An arginine flanked by a tyrosine and an aspartate marked the loop at the heart of this site, on a ParB/Sulfiredoxin domain-containing protein from Erysipelotrichales. The binder was an antibody Fv. Every structure and binding change here was predicted by computation, not observed in an experiment.

Target: MRIIKVDISQINYQYRDYDQNLYDSVMRIGFSFPIQLIIKDNKYLCLDGHKRLSVLQDILEKNPQYKRGSQVYVLIKNNDNIRSNDCWRGRNSH

Starting Fv: VH: DVQLQESGPGLVKPSQSLSLTCSVTGYFISSFYNWNWIRQFPGNKLEWMGYIKFMDIELYNPSLKNRVSITRDTSKNQFFLKLNSVTAEDTARYYCTRKGRGFDYWGQGTLVTVSA VL: DIVMTQSQKFMSTSVGDRVSITCKASQNLDNELAWYQQKPGQSPKLLIYSASKRYTGVPDRFTGSGSGTDFTLTINNMKSEDLADYFCQQAYDFPLTFGAGTKLELK

This is the structural model for those sequences.
Amino acid sequence: MRIIKVDISQINYQYRDYDQNLYDSVMRIGFSFPIQLIIKDNKYLCLDGHKRLSVLQDILEKNPQYKRGSQVYVLIKNNDNIRSNDCWRGRNSH
Amino acid sequence: DVQLQESGPGLVKPSQSLSLTCSVTGYFISSFYNWNWIRQFPGNKLEWMGYIKFMDIELYNPSLKNRVSITRDTSKNQFFLKLNSVTAEDTARYYCTRKGRGFDYWGQGTLVTVSA
Amino acid sequence: DIVMTQSQKFMSTSVGDRVSITCKASQNLDNELAWYQQKPGQSPKLLIYSASKRYTGVPDRFTGSGSGTDFTLTINNMKSEDLADYFCQQAYDFPLTFGAGTKLELK
């Protein structure tokens, strides 16, 4: 299990709509748990945390001086486990 | 208002490279948006080719593999498509487009024909 | 890759009708589905994102519905300016993929 800090710009994620409660939560306390990603062709692809990354994107666009910055904690998942989970689950958790 | 405009040669010979420019006005490409290339084949099929984004991070459709590269010049507010080793199957209308919640701004598209 | 299927390539309709265009995904998308309109000689225009949310400036006669694998674009009170090709596009996973399109025609 590997948790590292990565700049949001390096993470390939899908921008997703989110509610104000999530925006307020991220603004107040940041991310409560790591973004989950895989490495594919030397790229970081988001598996879980698209909405939280979308919130952070909008925060940074409004205020580039956001005090929590642009770096986030990530958990890098194993490709074999991730592909098996995606086939069985087929959903984004947030 | 945001506007995108494609430019480049409309005719390319097989085995050569296709090179296109997207000129953007009304918004900075240095923003957090994803700046994409999408092509539309004869018969209307749409294919996402890839994007470039903040800090020059790029992602490509695996179907294009090592043939495609997308780069940008933020000082000119332009981003570029290069597609190597083209064949007649690469004949299509090429669009540059911005993605936020969806692909919300598109260029007019430029027709590129690959022919001897 | 996620395959997007629009089983009807052509649909005949009349002005004033209610028209429903369907799109099926090869796997669950939650609500990460967009709809585009394309008129001859024009680029695609975003109509719907997140399955049901209208993009800015889109008339309220356009509604999106569905989740998971089955999605529908509905045009209430069809107008002549709505004659176009309609494409669905999944935003769930890379690579981003489109349906083959549905052309809306007059009877």

Antibody residues are marked HC (heavy chain) or LC (light chain) and numbered sequentially along each chain; unmarked residues are the target's.

## HC G100L and R101T

The HC G100L, HC R101T mutant was predicted to bind more tightly than the starting design. In CDR-H3, leucine packed against Tyr15, which glycine had only grazed. Threonine gave up the arginine's salt bridge to Asp17 but rested on Tyr15 and Arg16. Fuller cover of the tyrosine ring may have outweighed the lost bridge. This became the current lead.

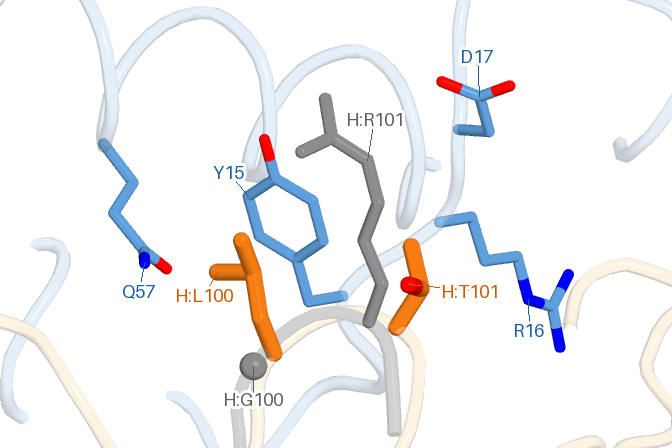
HC G100L and R101T near Tyr15, Arg16 and Asp17, with old side chains gray, new ones orange and target residues blue. In every panel, a dashed line is a polar contact in that particular model; a bond that most other predictions lack is treated as absent in the text.

## HC F32R

With HC F32R in place, predicted binding rose sharply. Like the phenylalanine, this CDR-H1 arginine lay against Gln57, Leu60 and Glu61 on a target helix. It added a backbone hydrogen bond to Glu61, but the starting design had shown that too. Perhaps its positive charge suited a helix bearing Asp58 and Glu61. The edit was kept.

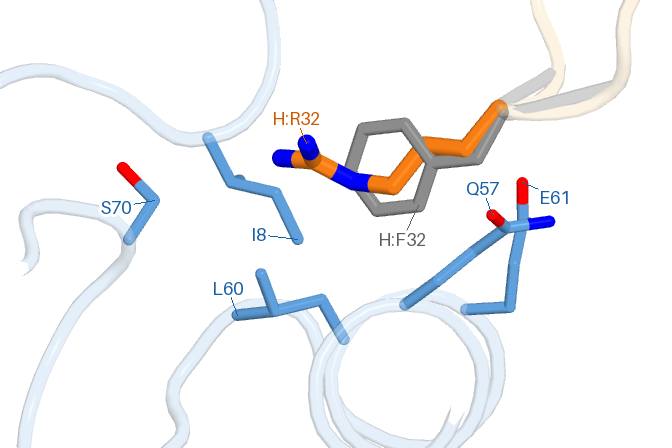
HC F32R beside Gln57, Leu60 and Glu61.

## HC R32G and L59F, LC S50A and D93Y

What happened with HC R32G, HC L59F, LC S50A and LC D93Y was that predicted binding plunged. No reliable pose emerged, so the cause was uncertain. Glycine removed the side chain that had lain along the helix, and phenylalanine may have crowded the spot where HC Leu59 met Asn12, Lys43 and Leu45.

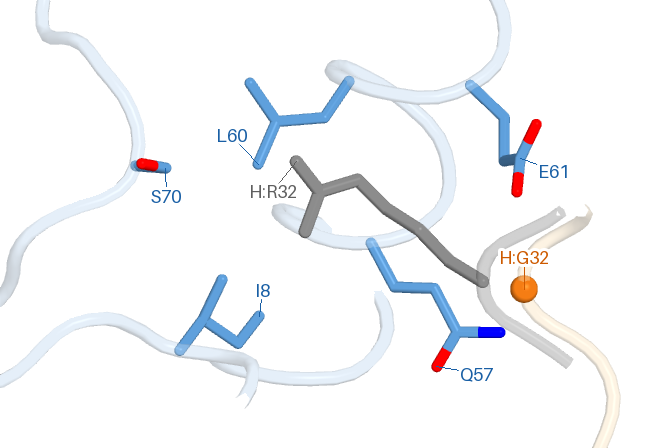
HC R32G, laid onto the earlier design's pose, near Gln57, Leu60 and Glu61.

## LC Y49K and F94V

In a word, the prediction for LC Y49K with LC F94V was neutral. The framework lysine formed a salt bridge with Asp17, while the small CDR-L3 valine lost the phenylalanine's packing along Asn12, Tyr13 and Gln14. Gain and loss may have cancelled, and the current lead stayed.

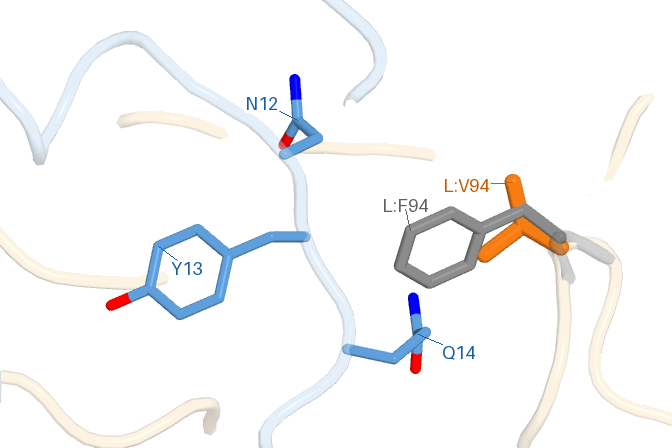
LC F94V beside Asn12, Tyr13 and Gln14.

## HC Y51L and L59V, LC F94L and L96I

HC Y51L, HC L59V, LC F94L and LC L96I seemed to diminish predicted affinity greatly, and the mutant could not be placed with confidence. HC Tyr51 had hydrogen-bonded to Asn12, which a leucine side chain cannot do. HC Leu59 and LC Phe94 had packed on that same asparagine, so shrinking all three plausibly left it unsupported.

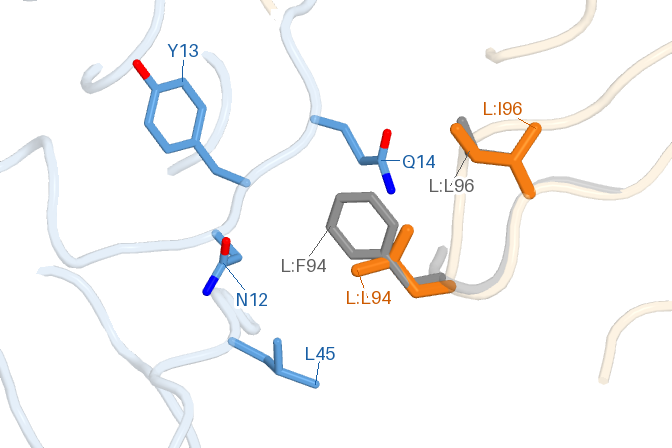
LC F94L and L96I, laid onto the earlier design's pose, near Asn12, Tyr13 and Gln14.

## HC Y33P, F54L, I57E and L100I

The mutant with HC Y33P, F54L, I57E and L100I was expected to bind far less tightly than the current lead. Yet the new CDR-H2 glutamate bonded to Asn12 and Lys43, HC Leu54 packed on Ser9, and HC Ile100 still covered Tyr15. HC Lys53 did lose its hydrogen bond to the Ser9 backbone, and proline may have strained CDR-H1, but the contacts hardly explained such a drop.

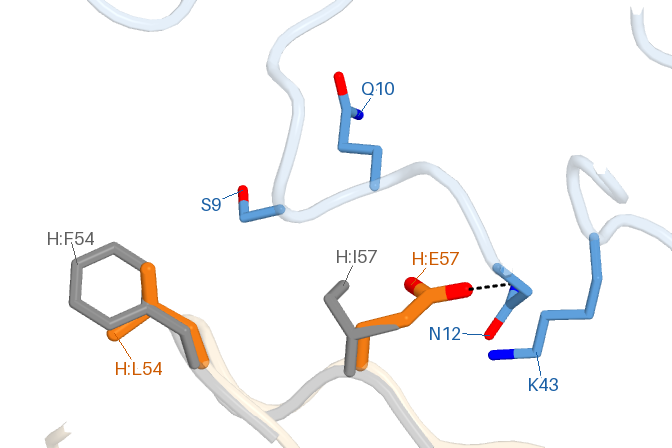
HC I57E and F54L near Ser9, Gln10, Asn12 and Lys43.

## HC K53L and E58W, LC E32Y and S50K

With HC K53L, HC E58W, LC E32Y and LC S50K in place, predicted binding fell steeply, leaving no trustworthy pose. HC Lys53 had donated hydrogen bonds to the backbone of Ser9 and Ile11, and LC Glu32 had paired with Arg16. Leucine could not replace those bonds, which was one possible cause.

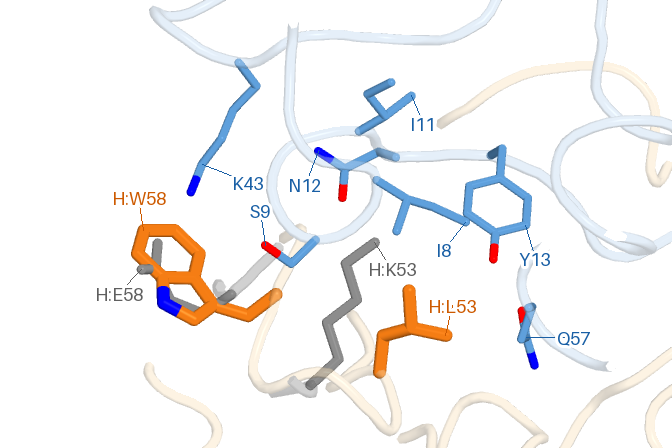
HC K53L and E58W near Ser9, Ile11 and Lys43.

## HC R32Y and E58N, LC A91I and F94L

Under HC R32Y, HC E58N, LC A91I and LC F94L, computed binding went far down, again without a dependable pose. The helix lost its arginine partner, and a bulkier isoleucine in CDR-L3 may have crowded Gln14 and Arg16. No single edit could be blamed.

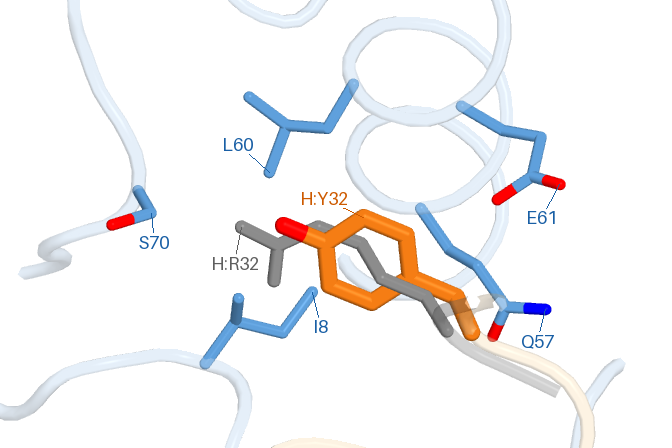
HC R32Y near Gln57, Leu60 and Glu61.

## HC S31N and I57N

The one-word forecast for HC S31N with HC I57N was neutral. HC Asn31, like the serine, only brushed Glu61. HC Asn57 traded packing on Gln10 for hydrogen bonds to Asn12, Lys43 and the Ser9 backbone, while HC Lys53 lost its own bond to Ser9. The new bonds may merely have replaced what was lost, and neither edit was kept.

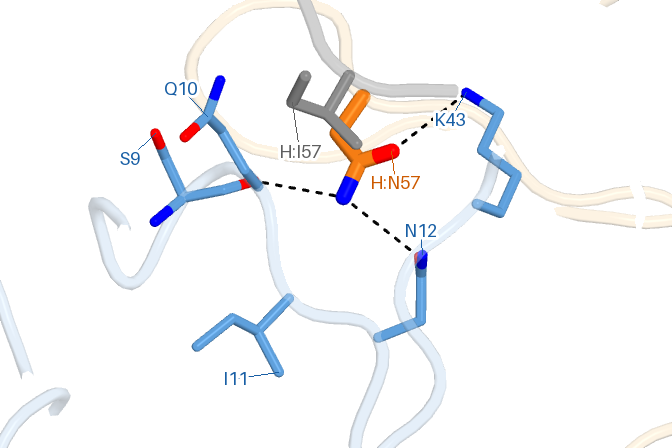
HC I57N among Ser9, Gln10, Asn12 and Lys43.

## HC M55S and I57S, LC S50R and D93Y

HC M55S, HC I57S, LC S50R and LC D93Y appeared to cut predicted affinity severely. The short serines gave up packing on Ser9 and Gln10. LC Arg50 bridged to Asp17 but sat near the like-charged Lys51, and LC Tyr93 reached Leu47. HC Arg32 left Gln57 and Leu60, forming salt bridges with Asp58 and Glu61. New charge pairs apparently could not make up for lost packing.

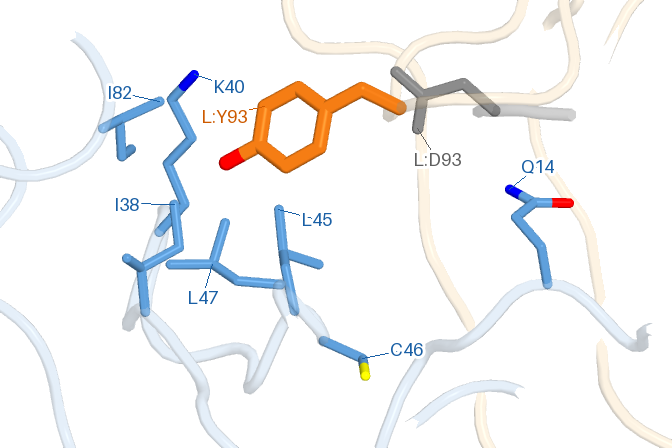
LC D93Y near Gln14, Leu45 and Leu47.

## HC S31I, Y33F and L100I, LC L96V

The HC S31I, HC Y33F, HC L100I, LC L96V mutant was predicted to bind much more weakly than the current lead. The edited residues' contacts changed little, and HC Ile100 still packed on Tyr15. However, HC Arg32 lost Leu60 and its backbone bond to Glu61, so editing both its neighbours may have unseated it.

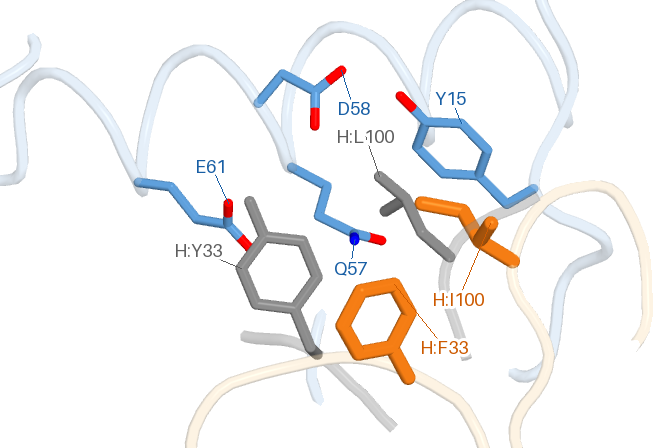
HC L100I and Y33F near Tyr15, Gln57 and Glu61.

## HC S31N, F54K and L100K, LC E32Q

With HC S31N, HC F54K, HC L100K and LC E32Q in place, modelled binding rose. HC Lys100 kept the packing on Tyr15, and the CDR-L1 glutamine held Arg16 by a hydrogen bond instead of a salt bridge. HC Asn31 and HC Lys54 made only glancing contact. Nearby, HC Arg32 and HC Lys53 gained contacts with Ser9, and HC Met55 with Asp7. Added positive charge may have suited the site's acidic residues. All four edits entered the current lead.

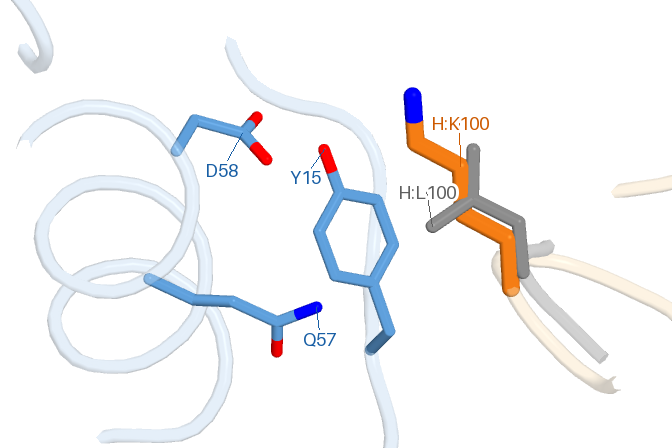
HC L100K near Tyr15, Gln57 and Asp58.

## LC D93W

What LC D93W did to predicted binding was leave it about level. The aspartate had only skimmed Gln14, whereas tryptophan spread over Ile38, Leu45, Cys46 and Leu47. Its neighbour LC Phe94 lost Tyr13, perhaps offsetting the new hydrophobic contact. The edit was not kept.

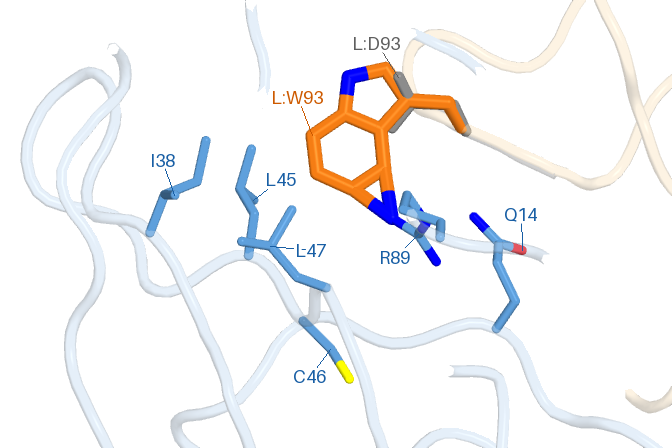
LC D93W near Ile38, Leu45, Cys46 and Leu47.

## HC R32F and LC Q32E

Summed up in a word, HC R32F with LC Q32E was predicted to be worse. Both restored starting residues. Glutamate regained the Arg16 salt bridge, while phenylalanine kept the helix packing but lacked the hydrogen bonds to Ser9, Gln57 and Glu61. This fitted the earlier gain from arginine alone.

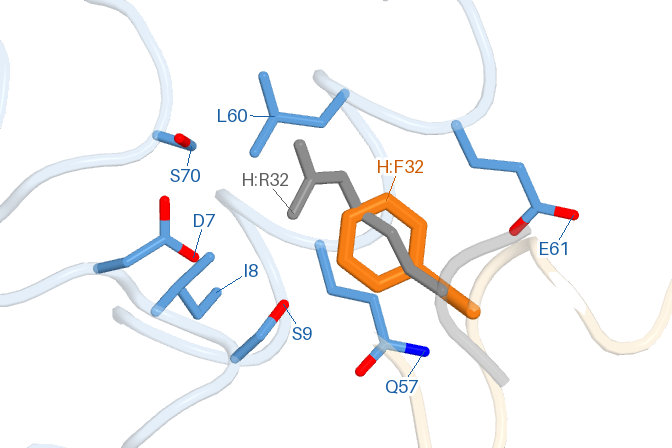
HC R32F near Ser9, Gln57, Leu60 and Glu61.

## HC Y33I and K53N, LC N28H and F94Y

HC Y33I, HC K53N, LC N28H and LC F94Y seemed to lower predicted affinity. The shorter HC Asn53 kept the bond to Ser9 but missed Ile11. LC Tyr94 hydrogen-bonded to the Tyr13 backbone but no longer packed on Asn12 or Tyr13, and the other two edits made little or no contact. A looser hold on this stretch was a plausible cause.

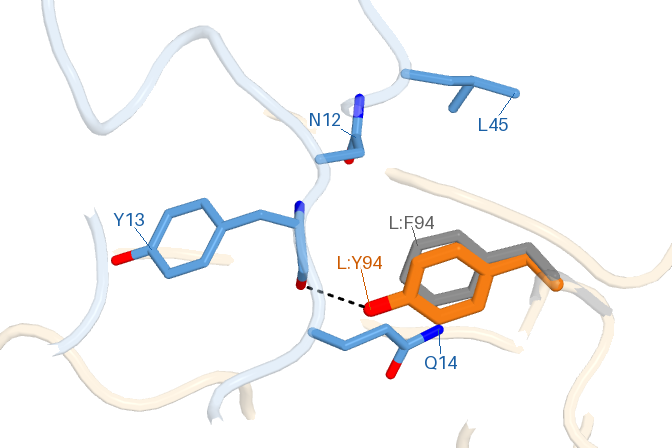
LC F94Y beside Asn12, Tyr13 and Gln14.

## What the target wanted

The best design carried HC S31N, F32R, F54K, G100K and R101T, plus LC E32Q. It had a confidently modelled interface and was predicted to bind far better than the start.

Final Fv: VH: DVQLQESGPGLVKPSQSLSLTCSVTGYFISNRYNWNWIRQFPGNKLEWMGYIKKMDIELYNPSLKNRVSITRDTSKNQFFLKLNSVTAEDTARYYCTRKKTGFDYWGQGTLVTVSA VL: DIVMTQSQKFMSTSVGDRVSITCKASQNLDNQLAWYQQKPGQSPKLLIYSASKRYTGVPDRFTGSGSGTDFTLTINNMKSEDLADYFCQQAYDFPLTFGAGTKLELK

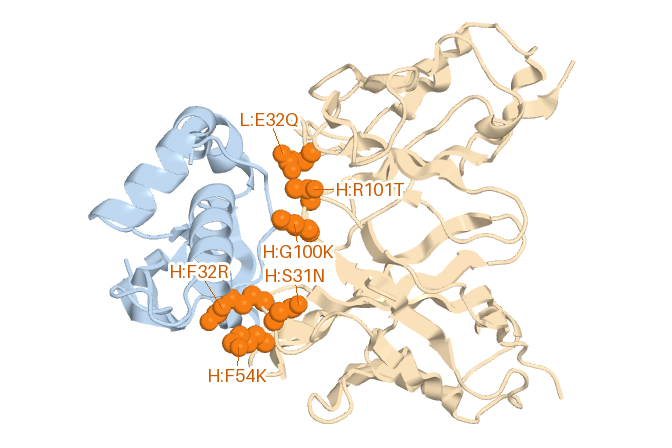
The final complex, with the target pale blue, the binder pale orange and side chains that differ from the start as orange spheres.

The predictions most clearly favored arginine at HC 32, lying along Gln57, Leu60 and Glu61. On grouped evidence, they favored a long side chain over Tyr15 at HC 100, threonine at HC 101, and a polar partner for Arg16 at LC 32. The best design also retained HC Lys53 on the Ser9 and Ile11 backbone, HC Glu58 at Lys43, LC Lys53 at Asp17, and HC Tyr51, HC Leu59 and LC Phe94 around Asn12.

The predictions argued against shrinking several packing residues together or disturbing HC Arg32, and extra salt bridges or hydrophobic bulk brought no predicted gain when existing contacts were lost along the way.